The target was the bacterial enzyme (4S)-4-hydroxy-5-phosphonooxypentane-2,3-dione isomerase.

Target sequence: MIVTLAFLDIKPESIDDFIAASRANAEASRQEPGVTRFDLTRQLDVPTNFTLVEEYQDVDAVEAHRTTDHYLTWKAAVEPMQATPRHSHRYEIL

Starting minibinder sequence: MKVEIKKYGDDVVSLVTDDEEKDVFMNLMVDLEGDRAFIILYVKHKSSPEPRFLTKKVPISELREEIKKVLKELEVEVPDEVIDAFLAEFGL

Modelled complex:
């Protein structure tokens, strides 16, 4: 089991559009084989900061996700909405 | 033109077109939440360096007309019967 945390800082004027694009991507991603969790979360005390909490069965599922139409659509849509470049880290569940 | 309609649960549907003659790829995604619809439209002309995209939040009652507007804005033609089939996945 692999967890990916993706951290995004979003321009204030883009928050509604970011949430919409990310919710659609999350719903589509949950239908992928090997995706066991895909949650959009917002930091409670900094409402422009978001974390995607993603869980995959294995690294092949992670790589498959990055080739989907819904991921590529999401990436292109949200990139201009980001105040700073996003970053992510992959974790194994112990 | 290849056309694919994908349903993701009850609230999200995607319309994908790939027009090899015009070298245009499109993904139109709609997400329903409450009384609102969120439109995410992605268009990539393969000859262009950058994709075009548009997001829009509309009342569900206006969804059909707003889809037609955003498709026209990004210069993508989709037959009305395909739009009807796409909306039928939501029961609209």
């Amino acid at each position: 089991m692999i967890v990916t945390l993706a951290f995004l800082d979003i321009k204030p004027e883009s928050i509604d559009d970011f949430i919409a694009a990310s919710r659609a991507n999350a719903e589509a991603s949950r239908q992928e084989p090997g995706v066991t969790r895909f949650d959009l979360t917002r930091q409670l005390d900094v409402p422009t900061n978001f974390t995607l909490v993603e869980e995959y069965q294995d690294v092949d599922a992670v790589e498959a996700h990055r080739t989907t139409d819904h991921y590529l659509t999401w990436k292109a849509a949200v990139e201009p909405m980001q105040a700073t470049p996003r970053h992510s880290h992959r974790y194994e569940i112990l | 033109m290849k056309v694919e309609i994908k349903k993701y649960g009850d609230d999200v549907v995607s319309l994908v077109t790939d027009d090899e003659e015009k070298d245009v790829f499109m993904n139109l995604m709609v997400d329903l939440e409450g009384d609102r619809a969120f439109i995410i439209l992605y268009v990539k002309h393969k000859s262009s360096p950058e994709p075009r995209f548009l997001t829009k939040k509309v009342p569900i009652s206006e969804l059909r007309e707003e889809i037609k507007k955003v498709l026209k804005e990004l210069e993508v033609e989709v037959p009305d019967e395909v739009i009807d089939a796409f909306l039928a996945e939501f029961g609209l």

All structures described here, and every gain, loss or lack of change in binding, were computed rather than measured.

## Mutant 1: K57W

In the starting design, which served as the first parent sequence, K57 on binder strand 5 had no stable contact with the target. The K57W form of the binder was predicted to grip the target less tightly and was set aside. It could not be placed reliably on the target, so no contacts were available to explain the decline.

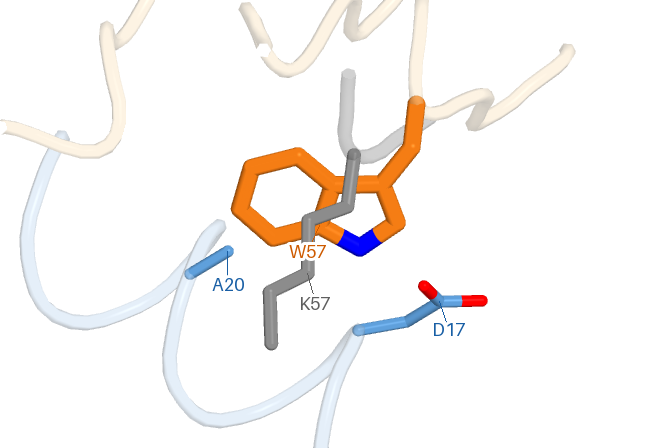
The K57W swap is shown near target D17 and A20, with the old side chain in gray, the new one in orange and target residues in blue. Throughout, dashed lines are the polar contacts of just the one model drawn; the description keeps to bonds found in a majority of the models.

## Mutant 2: F25H

F25, on binder strand 3, only grazed target D69. The F25H change greatly increased the binder's predicted affinity and entered the parent sequence. The histidine formed a hydrogen bond to D69, and new packing appeared between binder D31, F38 and I40 and target A24, A21 and T73, respectively. A polar ring able to donate a hydrogen bond probably suited the carboxylate better than a phenyl ring did, and may have let the sheet settle closer.

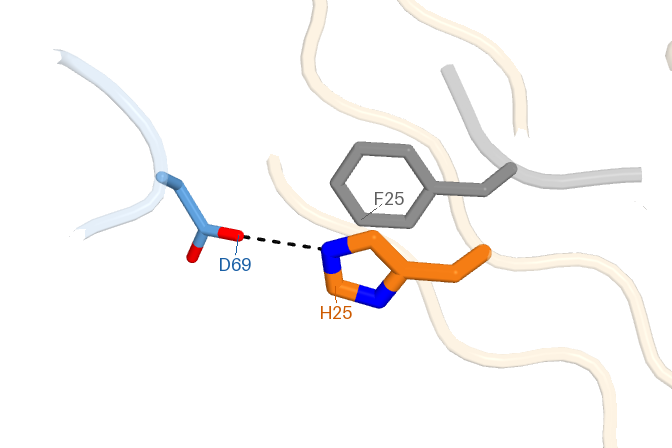
The F25H swap is shown with target D69.

## Mutant 3: G9E

G9 lay in a binder loop, in marginal contact with target E27 and Q31. Variant G9E was computed to be strongly affinity-lowering and was dropped. The glutamate engaged those residues no more closely, while binder D11 and D31 both came near the like-charged target E27. Binder Y8 lost its packing against E27, and binder N27 lost its packing and backbone hydrogen bond with target D69. Charge repulsion was a likely cause, although the loop may also have needed the flexibility of glycine.

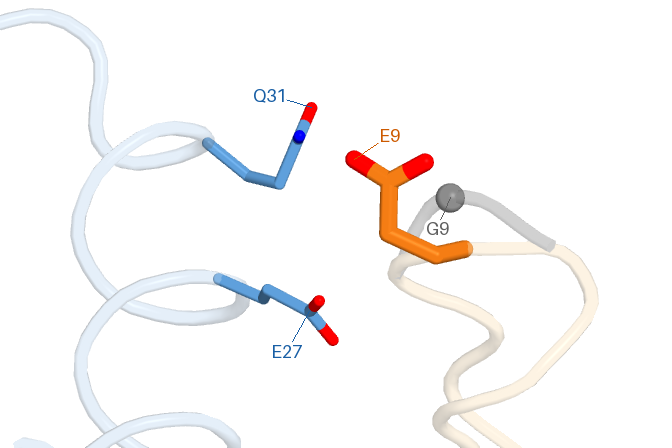
The G9E swap is shown with target E27 and Q31.

## Mutant 4: F38L

F38, on binder strand 4, rested against target D17, A20 and A21. With F38L, predicted binding worsened sharply, and phenylalanine was retained. Leucine reached only A20, and the salt bridge from binder D31 to target R23 disappeared. Alanines leave a helix surface shallow and open, and a broad ring probably covered this patch better than a smaller, branched side chain.

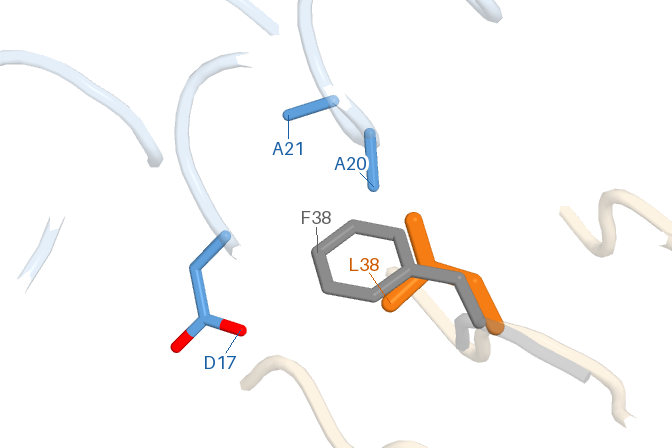
The F38L swap is shown with target D17, A20 and A21.

## Mutant 5: Y42M

Y42, also on binder strand 4, lay against target L72, T73 and A76. When Y42M was modelled, binding worsened, so the parent sequence stood. Methionine touched the same residues, but binder D31 lost its salt bridge to target R23. A flexible chain may have supported the binder's position less well than a rigid ring.

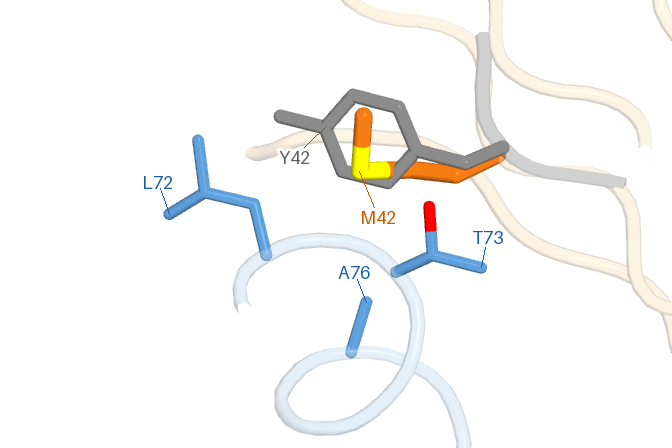
The Y42M swap is shown with target L72, T73 and A76.

## Mutant 6: K57W

In the parent sequence carrying F25H, binder K57 brushed target D16 and D17. The K57W form of this binder was predicted to grip the target far more tightly, and the swap was carried forward. Tryptophan hydrogen-bonded to target D17 and packed against A20, although binder M29 and D31 lost their packing with target T73 and A24, respectively.

An indole offers both an NH donor and a broad nonpolar face, which plausibly suited an aspartate lying near an alanine. Only F25H distinguished this mutant from the earlier K57W mutant, suggesting that H25 helped seat the binder so that the tryptophan could contribute.

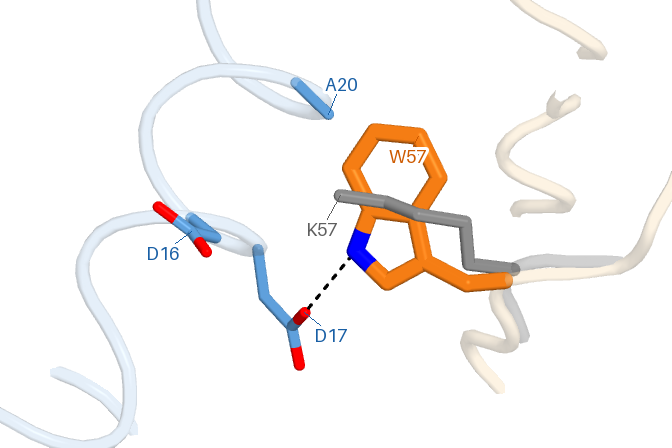
The K57W swap is shown with target D16, D17 and A20.

## Mutant 7: N27L

N27, on binder strand 3, packed against target D69 and hydrogen-bonded both to its backbone and to target T73. The N27L change greatly decreased predicted affinity and was rejected. No dependable bound arrangement emerged. Leucine is close to asparagine in size but cannot form side-chain hydrogen bonds, so the loss of the amide was the likely cause.

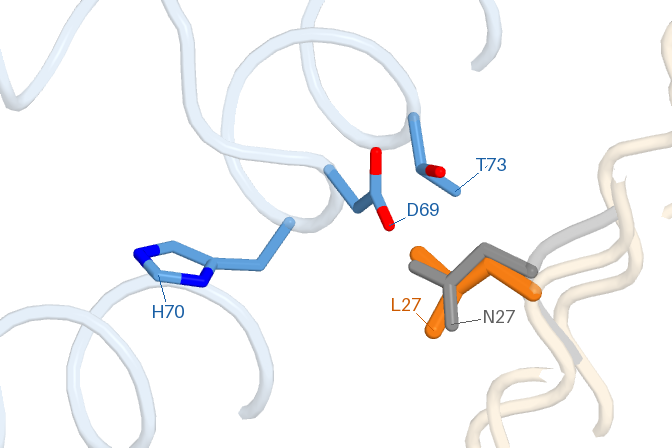
The N27L swap is shown with target D69, H70 and T73.

## Mutant 8: Y42S

Binder Y42 spanned target L72, T73 and A76 in the parent sequence. Variant Y42S was predicted to be strongly affinity-lowering and was not kept. Serine contacted only T73. It was probably too short to cover this stretch of helix, consistent with a larger penalty than methionine had incurred in an earlier background.

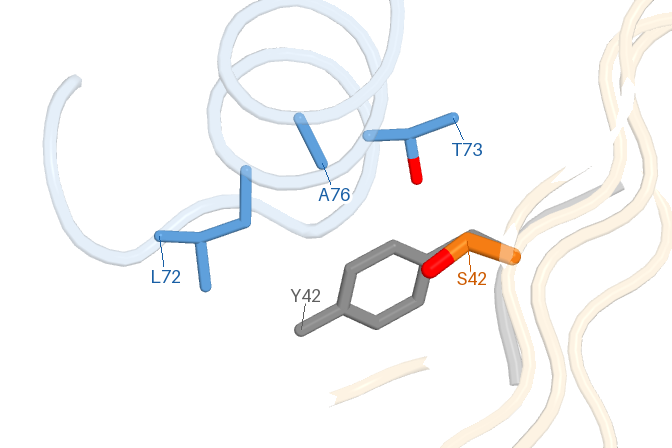
The Y42S swap is shown with target L72, T73 and A76.

## Mutant 9: Y8Q

Y8, on binder strand 1, sat against target E27, A28 and Q31. The computed verdict on Y8Q was weaker binding, and tyrosine stayed. Glutamine kept the A28 contact and made a backbone hydrogen bond with Q31, while binder M29 regained its packing against target T73. These gains apparently did not make up for the ring's packing along E27 and Q31.

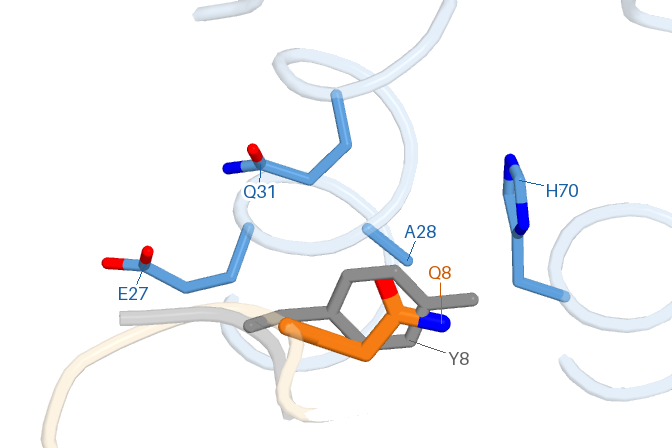
The Y8Q swap is shown with target E27, A28, Q31 and H70.

## Mutant 10: F38D

The ring of binder F38 covered target D17, A20 and A21. When F38D was modelled, binding worsened greatly, and the swap was discarded. The mutant's placement on the target was uncertain. Aspartate presumably removed the nonpolar cover from the alanines while bringing a negative charge close to D17.

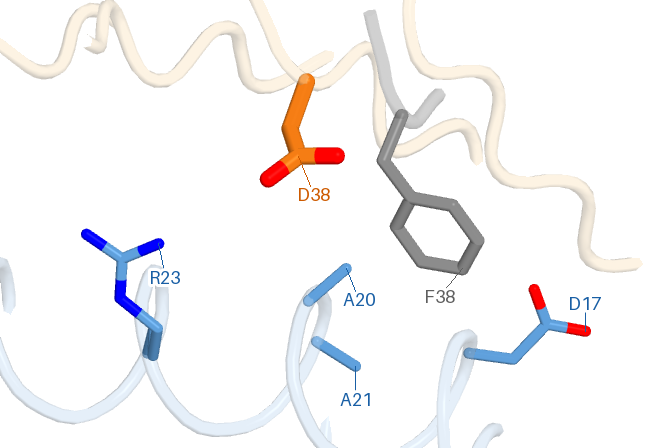
The F38D swap is shown with target D17, A20, A21 and R23.

## Mutant 11: Y8M

Binder Y8 contacted target E27, A28 and Q31. The Y8M form was expected to hold the target less tightly and was not adopted. Methionine reached the same residues, so the contacts alone did not explain the loss. Together with the glutamine result, it suggested that a flat, rigid ring fitted here better than a flexible chain.

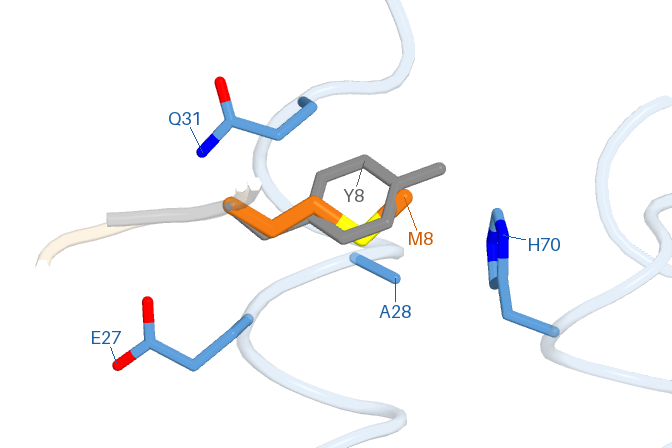
The Y8M swap is shown with target E27, A28, Q31 and H70.

## Mutant 12: F53V

F53, on binder strand 5, leaned on target A76, A77 and P80. The F53V change increased predicted affinity and joined F25H and K57W in the parent sequence. Valine kept the alanine contacts and gave up P80, so no added contact accounted for the gain. Its compact, β-branched side chain may have favored the strand or fitted more easily against the helix.

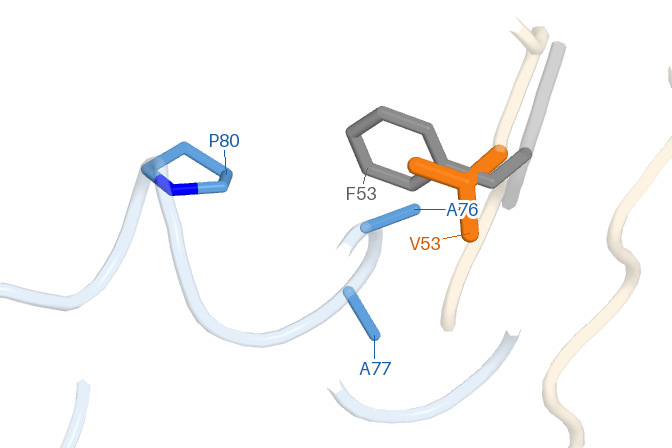
The F53V swap is shown with target A76, A77 and P80.

## Mutant 13: Y42W

In the updated parent sequence, binder Y42 still met target L72, T73 and A76. Variant Y42W was computed to be roughly affinity-preserving, and tyrosine was retained. Tryptophan packed against L72 and T73 but not A76. Alongside the methionine and serine results, this suggested that an aromatic ring mattered here and that enlarging it added little.

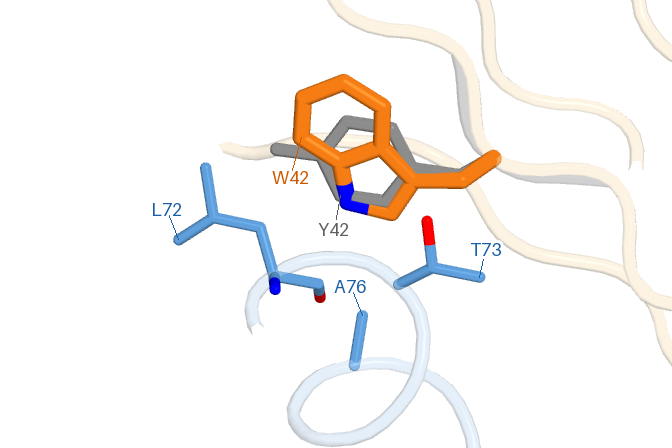
The Y42W swap is shown with target L72, T73 and A76.

## Mutant 14: T55V

T55, on binder strand 5, made only glancing contact with target D17, A77 and M81. Predicted binding stayed about level with T55V, and the parent sequence was unchanged. Valine packed against M81, but replacing a hydroxyl with a methyl group at this lightly engaged position was probably too small a change to matter.

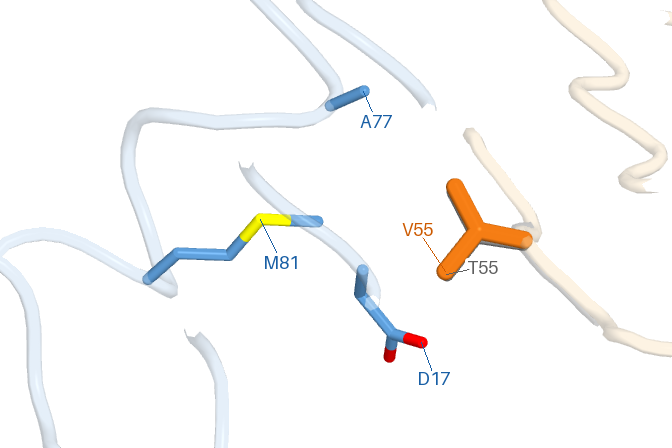
The T55V swap is shown with target D17, A77 and M81.

## Mutant 15: K7M

K7, on binder strand 1, scarcely reached target Q31. The modelled consequence of K7M was much weaker binding, so lysine stayed. Methionine had no persistent target contact, and binder D11 came close to the like-charged target E27. Binder H25 traded its original hydrogen bond to target D69 for packing and a bond to that residue's backbone, the interactions that binder N27 now lost. The lysine may have acted indirectly, offsetting nearby negative charge and helping to keep the sheet aligned.

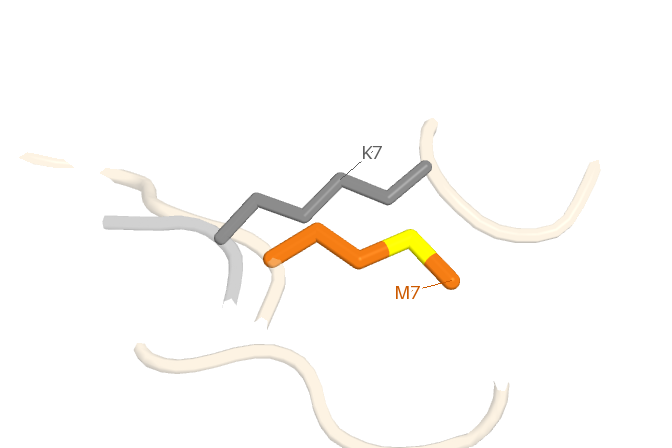
The K7M swap is shown with no target residue close enough to be drawn.

## Mutant 16: Y8F

Binder Y8 lay across target E27, A28 and Q31. The Y8F form was predicted to grip the target about as tightly and did not replace the parent sequence. Phenylalanine preserved the same contacts. Since glutamine and methionine had both fared worse, the ring appeared to be the useful feature and the hydroxyl dispensable.

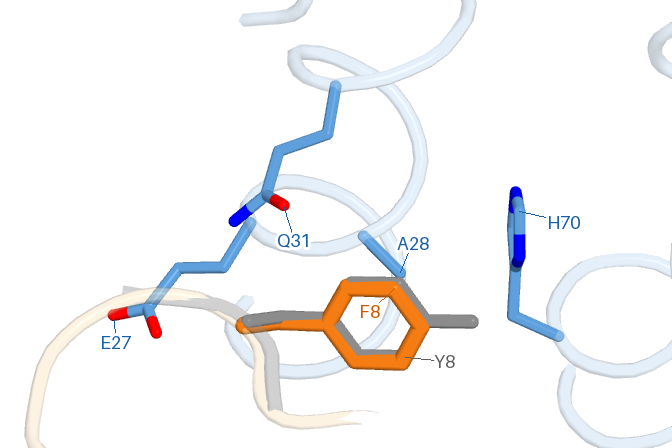
The Y8F swap is shown with target E27, A28, Q31 and H70.

## Best design and target preferences

The best design carried F25H, F53V and K57W and was predicted to bind far better than the starting design, with a confidently modelled interface.

Final sequence: MKVEIKKYGDDVVSLVTDDEEKDVHMNLMVDLEGDRAFIILYVKHKSSPEPRVLTKWVPISELREEIKKVLKELEVEVPDEVIDAFLAEFGL

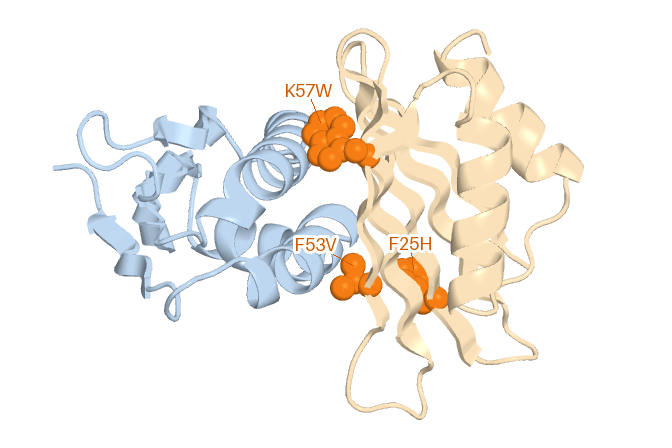
The whole final complex is shown with the target in pale blue, the binder in pale orange and the side chains that differ from the start as orange spheres.

The predictions favored a binder sheet that covered the target's alanine-rich helical surfaces with nonpolar side chains. Aromatic rings were preferred at binder position 8 (tyrosine or phenylalanine), position 38 (phenylalanine) and position 42 (tyrosine or tryptophan), whereas the smaller valine was preferred at 53, and position 55 accepted threonine or valine. Binder V12, V16, M29 and I40 supplied further packing but were not varied.

The models also favored hydrogen-bonding partners for the target's polar residues: binder H25 for target D69, binder N27 for target T73 and the D69 backbone, and, with H25 present, binder W57 for target D17. Salt bridges joined binder K6 to target D69 and binder D31 and E33 to target R23, although no swap tested them directly. On the binder, the predictions argued against non-aromatic replacements at 8, 38 and 42, a nonpolar residue at 27, added negative charge at 9 or 38, and removal of the lysine at 7.